# Substitutions in a minibinder against an Aquiflexum DUF3885 protein

The target was a DUF3885 domain-containing protein from Aquiflexum.

Target sequence: MQLSAIGTQKEYRKKNGYHNTQQNNKDWGISRKSFLPKIVEISIDQSNFQSIYTTREIQNYYFSDRFESEIKEVASLNDNWDEEGALKPDSENLKHAVLFIIFYGNSLLKNLGKFLPYPEVNPCRDGSIDLVWRDNSSFLIINFRDQSGQVANFYFDQYDPILGRQGGFVPSELDHDILNYLKKFV

Starting binder: MKKFRLSLYDFYVNARGLFEEAREEGSDLSADELFELFLRENPDVPKSDIPDFREAFRAEFKRFFGR

Here is the predicted structure of the unmutated complex.
């Protein structure tokens, strides 16, 4: 089990991270036609450069039964889902996490011809969403807790040597460092 | 399957912060002593998660300090 590395970010310590449940999550978990947010679907359709090949590959990977099922499970959780007072996942946090996967996945496919592996998608007690990529030599965590989608937070660690990096970034823009961390997993 | 209900981002960032502070201060606190400080600073950690978090924290401590 590779749960481990260390970092400091005192200002990211949660003051109120266990609330913010104002989003309507029914749109996420009720039907197949709405398993992604409408904004995500519109963003995919706005790519007028994508070839039929690129569009088909995105559809096959990011709209697979596994991806859809995992997102629907998270979207369907209610308050107290851990039976210890956890907030339900915030629908905006989940939306921004899904948009991130598709946005960066599309960039990696377009620029490298490689699919970004599907991350672990974990609901957190505060209504935030963790995305986790990991292998034997590294892991990357991206946390979505800013409902506006203007900031996401990352922690990236390569087990050999111990070198944790952390910070905030704008998840709707290509960030050079985040892209380089994700390249470790393609 | 891992099921931390606290964000893993929060876990790693806060644990690393404590290790860096301990190293900077020349502290000789053990992993379990630092973990008690971690719990004090993160009171919302569910009681049912504490054993798994303690194990993970010990592993990170060993990686950071080599002991």
């Amino acid at each position: 089990m590779q749960l481990s590395a260390i970092g400091t970010q005192k200002e990211y310590r949660k003051k109120n991270g266990y609330h913010n449940t104002q989003q309507n999550n029914k749109d996420w978990g009720i039907s197949r036609k709405s398993f992604l947010p409408k904004i995500v679907e519109i963003s995919i359709d706005q790519s007028n450069f994508q070839s039929i090949y690129t569009t088909r590959e995105i559809q096959n990977y990011y709209f697979s039964d596994r991806f859809e099922s995992e997102i629907k499970e998270v979207a369907s959780l209610n308050d107290n889902w851990d039976e210890e007072g956890a907030l339900k996942p915030d629908s905006e946090n989940l939306k921004h996490a899904v948009l991130f996967i598709i946005f960066y996945g599309n960039s990696l496919l377009k620029n490298l011809g490689k699919f970004l592996p599907y991350p672990e998608v974990n609901p957190c007690r505060d209504g935030s969403i963790d995305l986790v990529w990991r292998d034997n030599s590294s892991f990357l965590i991206i946390n979505f807790r800013d409902q506006s989608g203007q900031v996401a937070n990352f922690y990236f660690d390569q087990y050999d040597p111990i070198l944790g990096r952390q910070g905030g970034f704008v998840p709707s823009e290509l960030d050079h460092d985040i892209l380089n961390y994700l390249k470790k997993f393609v | 399957m891992k099921k931390f209900r606290l964000s893993l981002y929060d876990f790693y960032v806060n644990a690393r912060g404590l290790f860096e502070e301990a190293r900077e201060e020349g502290s000789d606190l053990s992993a379990d002593e630092l973990f008690e400080l971690f719990l004090r600073e993160n009171p919302d950690v569910p009681k049912s998660d504490i054993p798994d978090f303690r194990e993970a924290f010990r592993a990170e401590f060993k990686r950071f300090f080599g002991r």

Every structure and binding outcome here was computed, not measured.

## Candidate 1: Y12D

Y12, in the binder's first helix, packed against target F139, I141 and Y155. Predicted affinity for the Y12D variant went down. The aspartate lost I141 and the binder shifted, probably because a short, charged side chain suited this hydrophobic patch poorly.

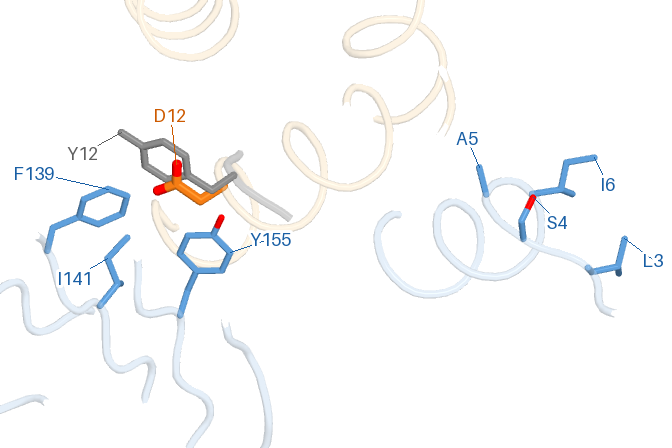
Y12D near target F139, I141 and Y155, with the old side chain gray, the new one orange and target residues blue. Only one of the repeated predictions is pictured each time, with dashes for its possible hydrogen bonds; the description keeps to bonds found in a majority of the models.

## Candidate 2: Y12L, V13Q, R16H and F19L

Along the binder's first helix, Y12 sat on that same patch, V13 touched target Q166, R16 grazed target Y155 and I162 through G164, and F19 had no stable contact. Grafting all four substitutions onto the starting design greatly loosened its predicted grip. The complex could not be modelled reliably, leaving the cause unclear.

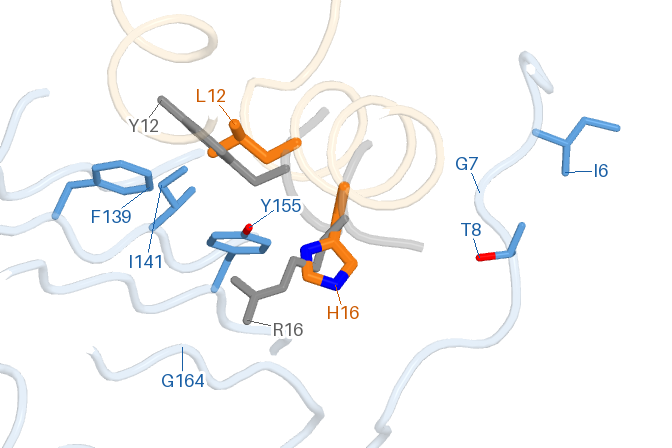
Y12L and R16H with target F139, I141, Y155 and G164.

## Candidate 3: S7P and E20Q

Binder S7, just before the first helix, packed against target C124 and hydrogen-bonded to D130 and N143. Binder E20, within that helix, had no lasting contact. The modelled interaction suffered badly. Q20 stayed off the target, while proline touched target C124 and D126 but made neither hydrogen bond, making the missing hydroxyl the likelier cause.

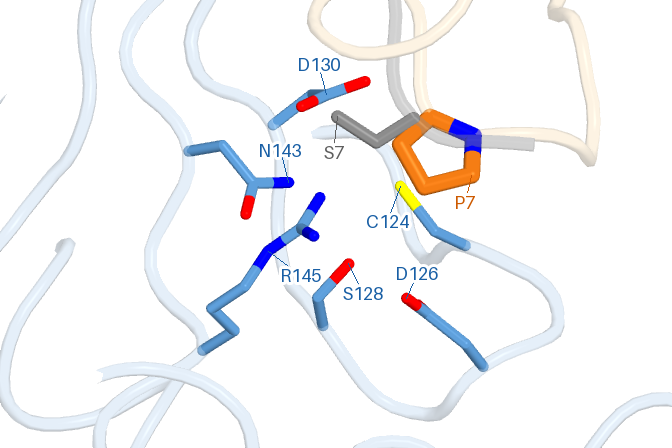
S7P among target C124, D126, D130 and N143.

## Candidate 4: S7Q, Y12A, N14E and F64W

Besides changing S7 and Y12, this candidate replaced the binder's first-helix N14, which touched target R13, and third-helix F64, which brushed target I162. Together, the substitutions produced a loss in predicted binding. W64 settled against target I162, but Q7 lost the serine's hydrogen bonds, A12 kept only target Y155, and E14 lost contact. Any of these losses could have contributed.

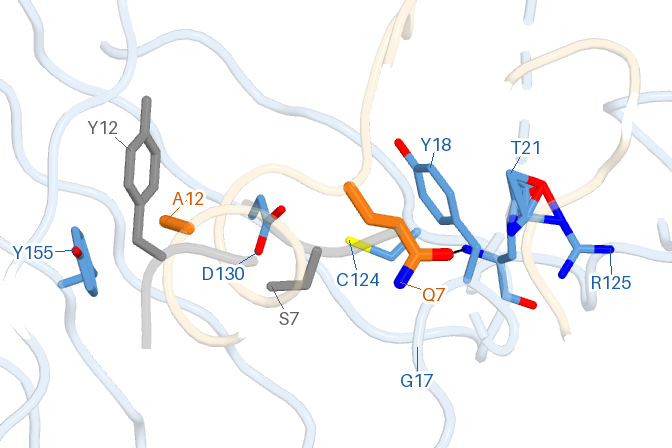
S7Q and Y12A with target C124, R125, D130 and Y155.

## Candidate 5: E60T

E60, in the binder's third helix, lay near the similarly charged target D157. The predictions suggested that E60T rendered the binder less potent. Threonine made no consistent contact and the binder shifted. Relieving the repulsion should have helped, so the contacts did not explain this result.

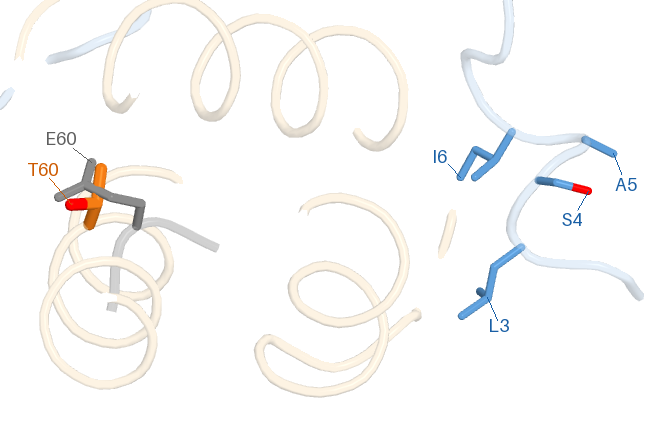
E60T with target L3, S4, A5 and I6.

## Candidate 6: V13H

Binder V13 rested against target Q166. Predicted affinity for V13H stayed about the same. Histidine kept that contact and added a hydrogen bond to Q166, which perhaps only repaid the cost of displacing water. The starting sequence remained the working design.

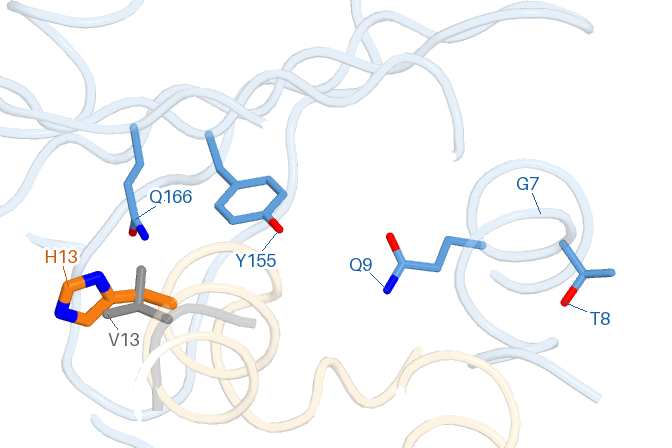
V13H beside target Y155 and Q166.

## Candidate 7: E20A and E55V

Neither E20 in the binder's first helix nor E55 in its third engaged the target. Grafting on both substitutions left the predicted grip essentially unchanged. The new residues also stayed clear of the target, which plausibly explained the tolerance. Neither was kept.

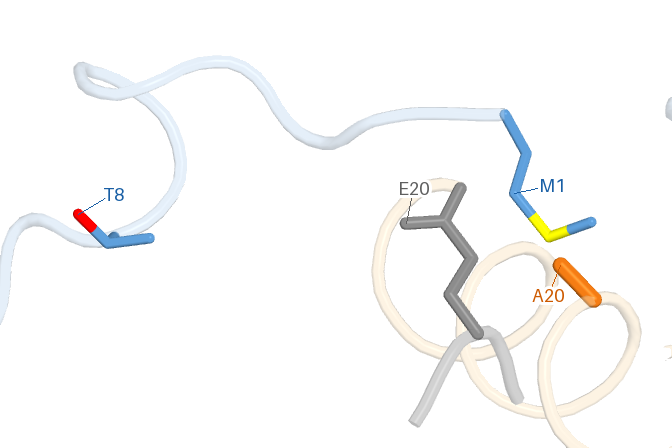
E20A with target M1 and T8.

## Candidate 8: R5E

R5, in the binder's opening loop, packed against target W81, D82 and R125, with a salt bridge to D82 and a backbone hydrogen bond to R125. The computed interaction suffered with R5E. Glutamate retained only the packing against R125 and put a negative charge near D82, probably turning attraction into repulsion.

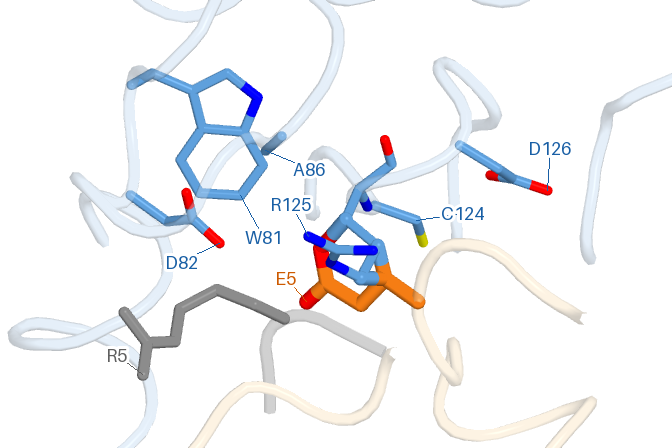
R5E near target W81, D82 and R125, with the old binder laid onto the new pose.

## Candidate 9: R5K

Here binder R5, the salt-bridge partner of target D82, became lysine. This produced a gain in predicted binding, and the variant became the working design. K5 kept the packing against target W81 and D82 and the backbone bond to R125, though not the salt bridge. The binder shifted, and its K3 gained a hydrogen bond to target N122. Lysine's slimmer tip may have allowed better seating without introducing repulsion.

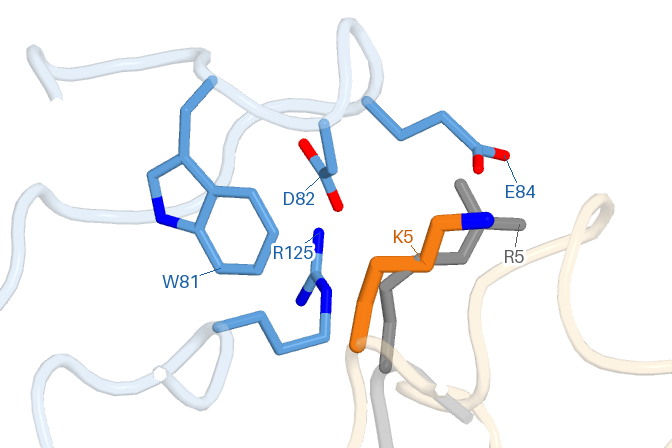
R5K beside target W81, D82, E84 and R125.

## Candidate 10: M1E, K5R, L8I and N14M

In the working design, binder M1 and N14 had no persistent contacts, K5 lay against target W81 and D82, and first-helix L8 packed against target I141 while its backbone bonded to D130. This set appeared to make the binder far less potent in the predictions. I8 kept leucine's contacts and added target I6, but R5 touched only target R125, and binder K3 and S7 lost their hydrogen bonds. The opening loop seemed to have been unseated, though no single substitution could be blamed.

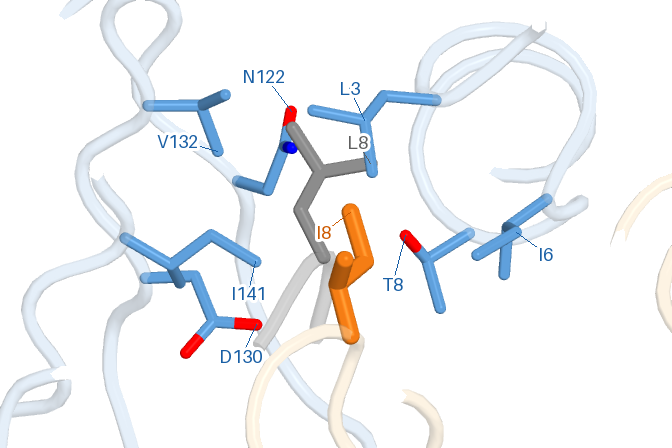
L8I with target I6, D130, V132 and I141.

## Candidate 11: L18W and L29R

Binder L18, in the first helix, and L29, in the following loop, had no regular target partners. Predicted affinity went down. Neither replacement found a partner, and the bond from binder K3 to target N122 disappeared as the binder shifted. The contacts did not reveal why.

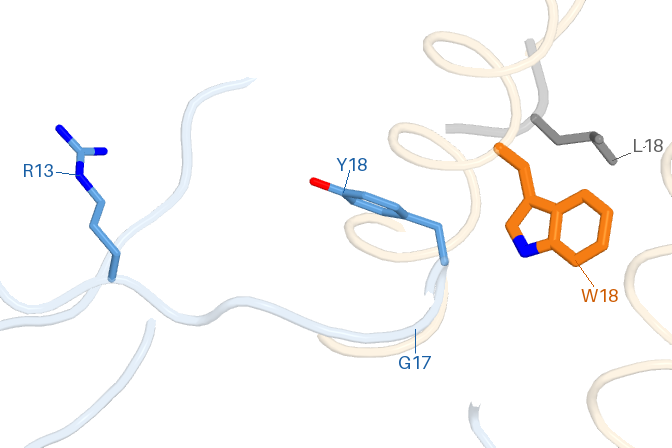
L18W with target R13, G17 and Y18.

## Candidate 12: S7H and R63E

Binder S7 bonded to target D130 and N143, while third-helix R63 formed a salt bridge with target D157 and packed against Y159. Grafting on this pair sharply loosened the predicted grip. Both hydrogen bonds and the salt bridge vanished, and binder K5 left target W81 and D82. Histidine was probably too bulky for the site, although the charge reversal could also have mattered.

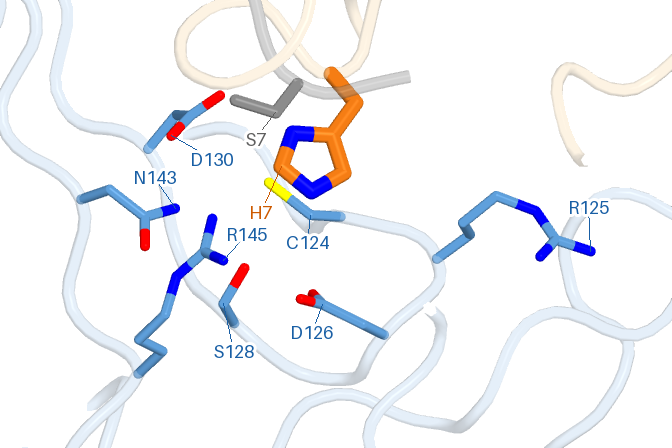
S7H among target C124, D130, N143 and R145.

## Candidate 13: V13A and A56E

Binder V13 touched target Q166, while third-helix A56 had no stable contact. The modelled interaction benefited, and this variant became the working design. A13 only skimmed target Y155 and Q166, E56 stayed off the target, and binder M1 gained contact with target F139. The repositioning may have helped, but neither substitution was tested alone.

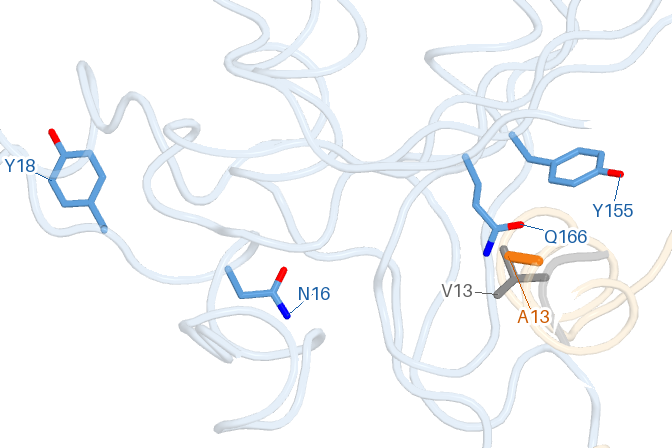
V13A near target Y155 and Q166.

## Candidate 14: Y9H and R16A

In the binder's first helix, Y9 packed against target N143, N153, F154 and Y155. Binder R16 now lay against target Y155 and G164 and hydrogen-bonded to the backbone of P161, I162 and G164. The pair produced a loss in predicted binding. H9 kept tyrosine's partners and added target I141, whereas A16 merely grazed Y155, so losing the arginine was the likelier cause.

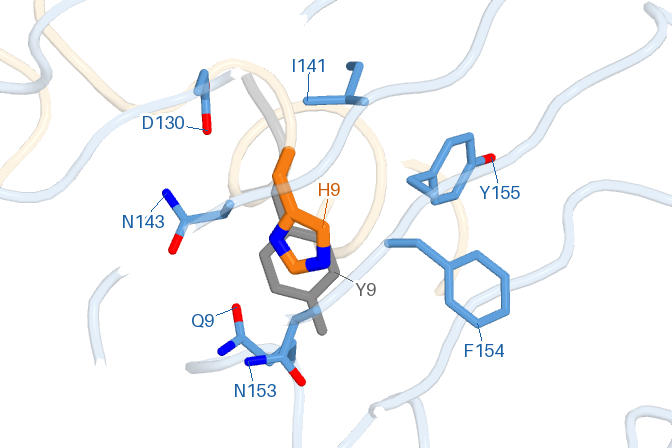
Y9H with target I141, N143, N153, F154 and Y155, with the old binder laid onto the new pose.

## Candidate 15: Y12F, A13V, F53M and E60R

Binder Y12 covered target F139, I141 and Y155, and binder A13 lightly touched Y155 and Q166. In the binder's third helix, F53 had no steady partner and E60 still lay near target D157. The predictions suggested a more potent binder, and all four substitutions were kept.

F12 preserved tyrosine's contacts, the restored V13 packed against target Y155 and Q166, and M53 stayed clear. R60 formed a salt bridge with target D157, hydrogen-bonded to Y155 and packed against F139 and P161. Trading repulsion for attraction was an appealing explanation, but E60R was never tested alone.

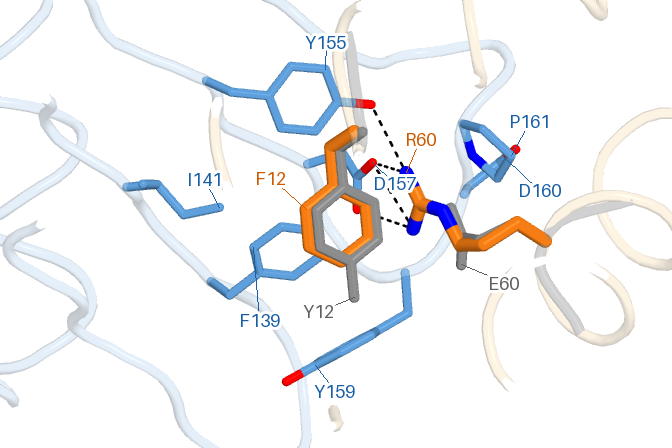
E60R and Y12F with target F139, I141, Y155, D157 and P161, with the old binder laid onto the new pose.

## The resulting design

Candidate 15 was the best overall, with a confidently modelled interface and far better predicted binding than the start. It carried R5K, Y12F, F53M, A56E and E60R.

Final binder: MKKFKLSLYDFFVNARGLFEEAREEGSDLSADELFELFLRENPDVPKSDIPDMREEFRARFKRFFGR

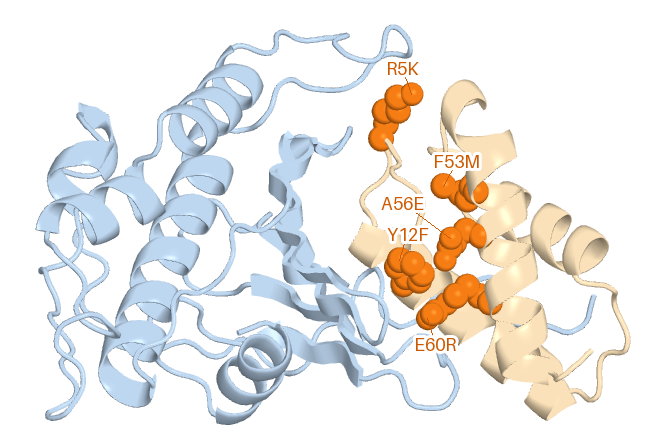
The final complex, with the target pale blue, the binder pale orange and side chains that differ from the start as orange spheres.

## What this target wants

The predictions favored lysine at binder position 5, against target W81 and D82, and serine at 7, bonding to target D130 and N143. The best design placed leucine at 8 and aromatic rings at 9 and 12 over the target surface formed by F139, I141, N143 and Y155. Binder D10 paired with target R145, though it was never varied.

Long, basic side chains also appeared to be favored, with binder R16 reaching the backbone of the target's P161 to G164 loop and binder R60 meeting target D157. Binder position 13 seemed more forgiving.

The predictions argued against acidic residues at binder positions 5 and 12. Every candidate that replaced binder S7 or R16 also had weaker predicted binding, although each carried other substitutions too.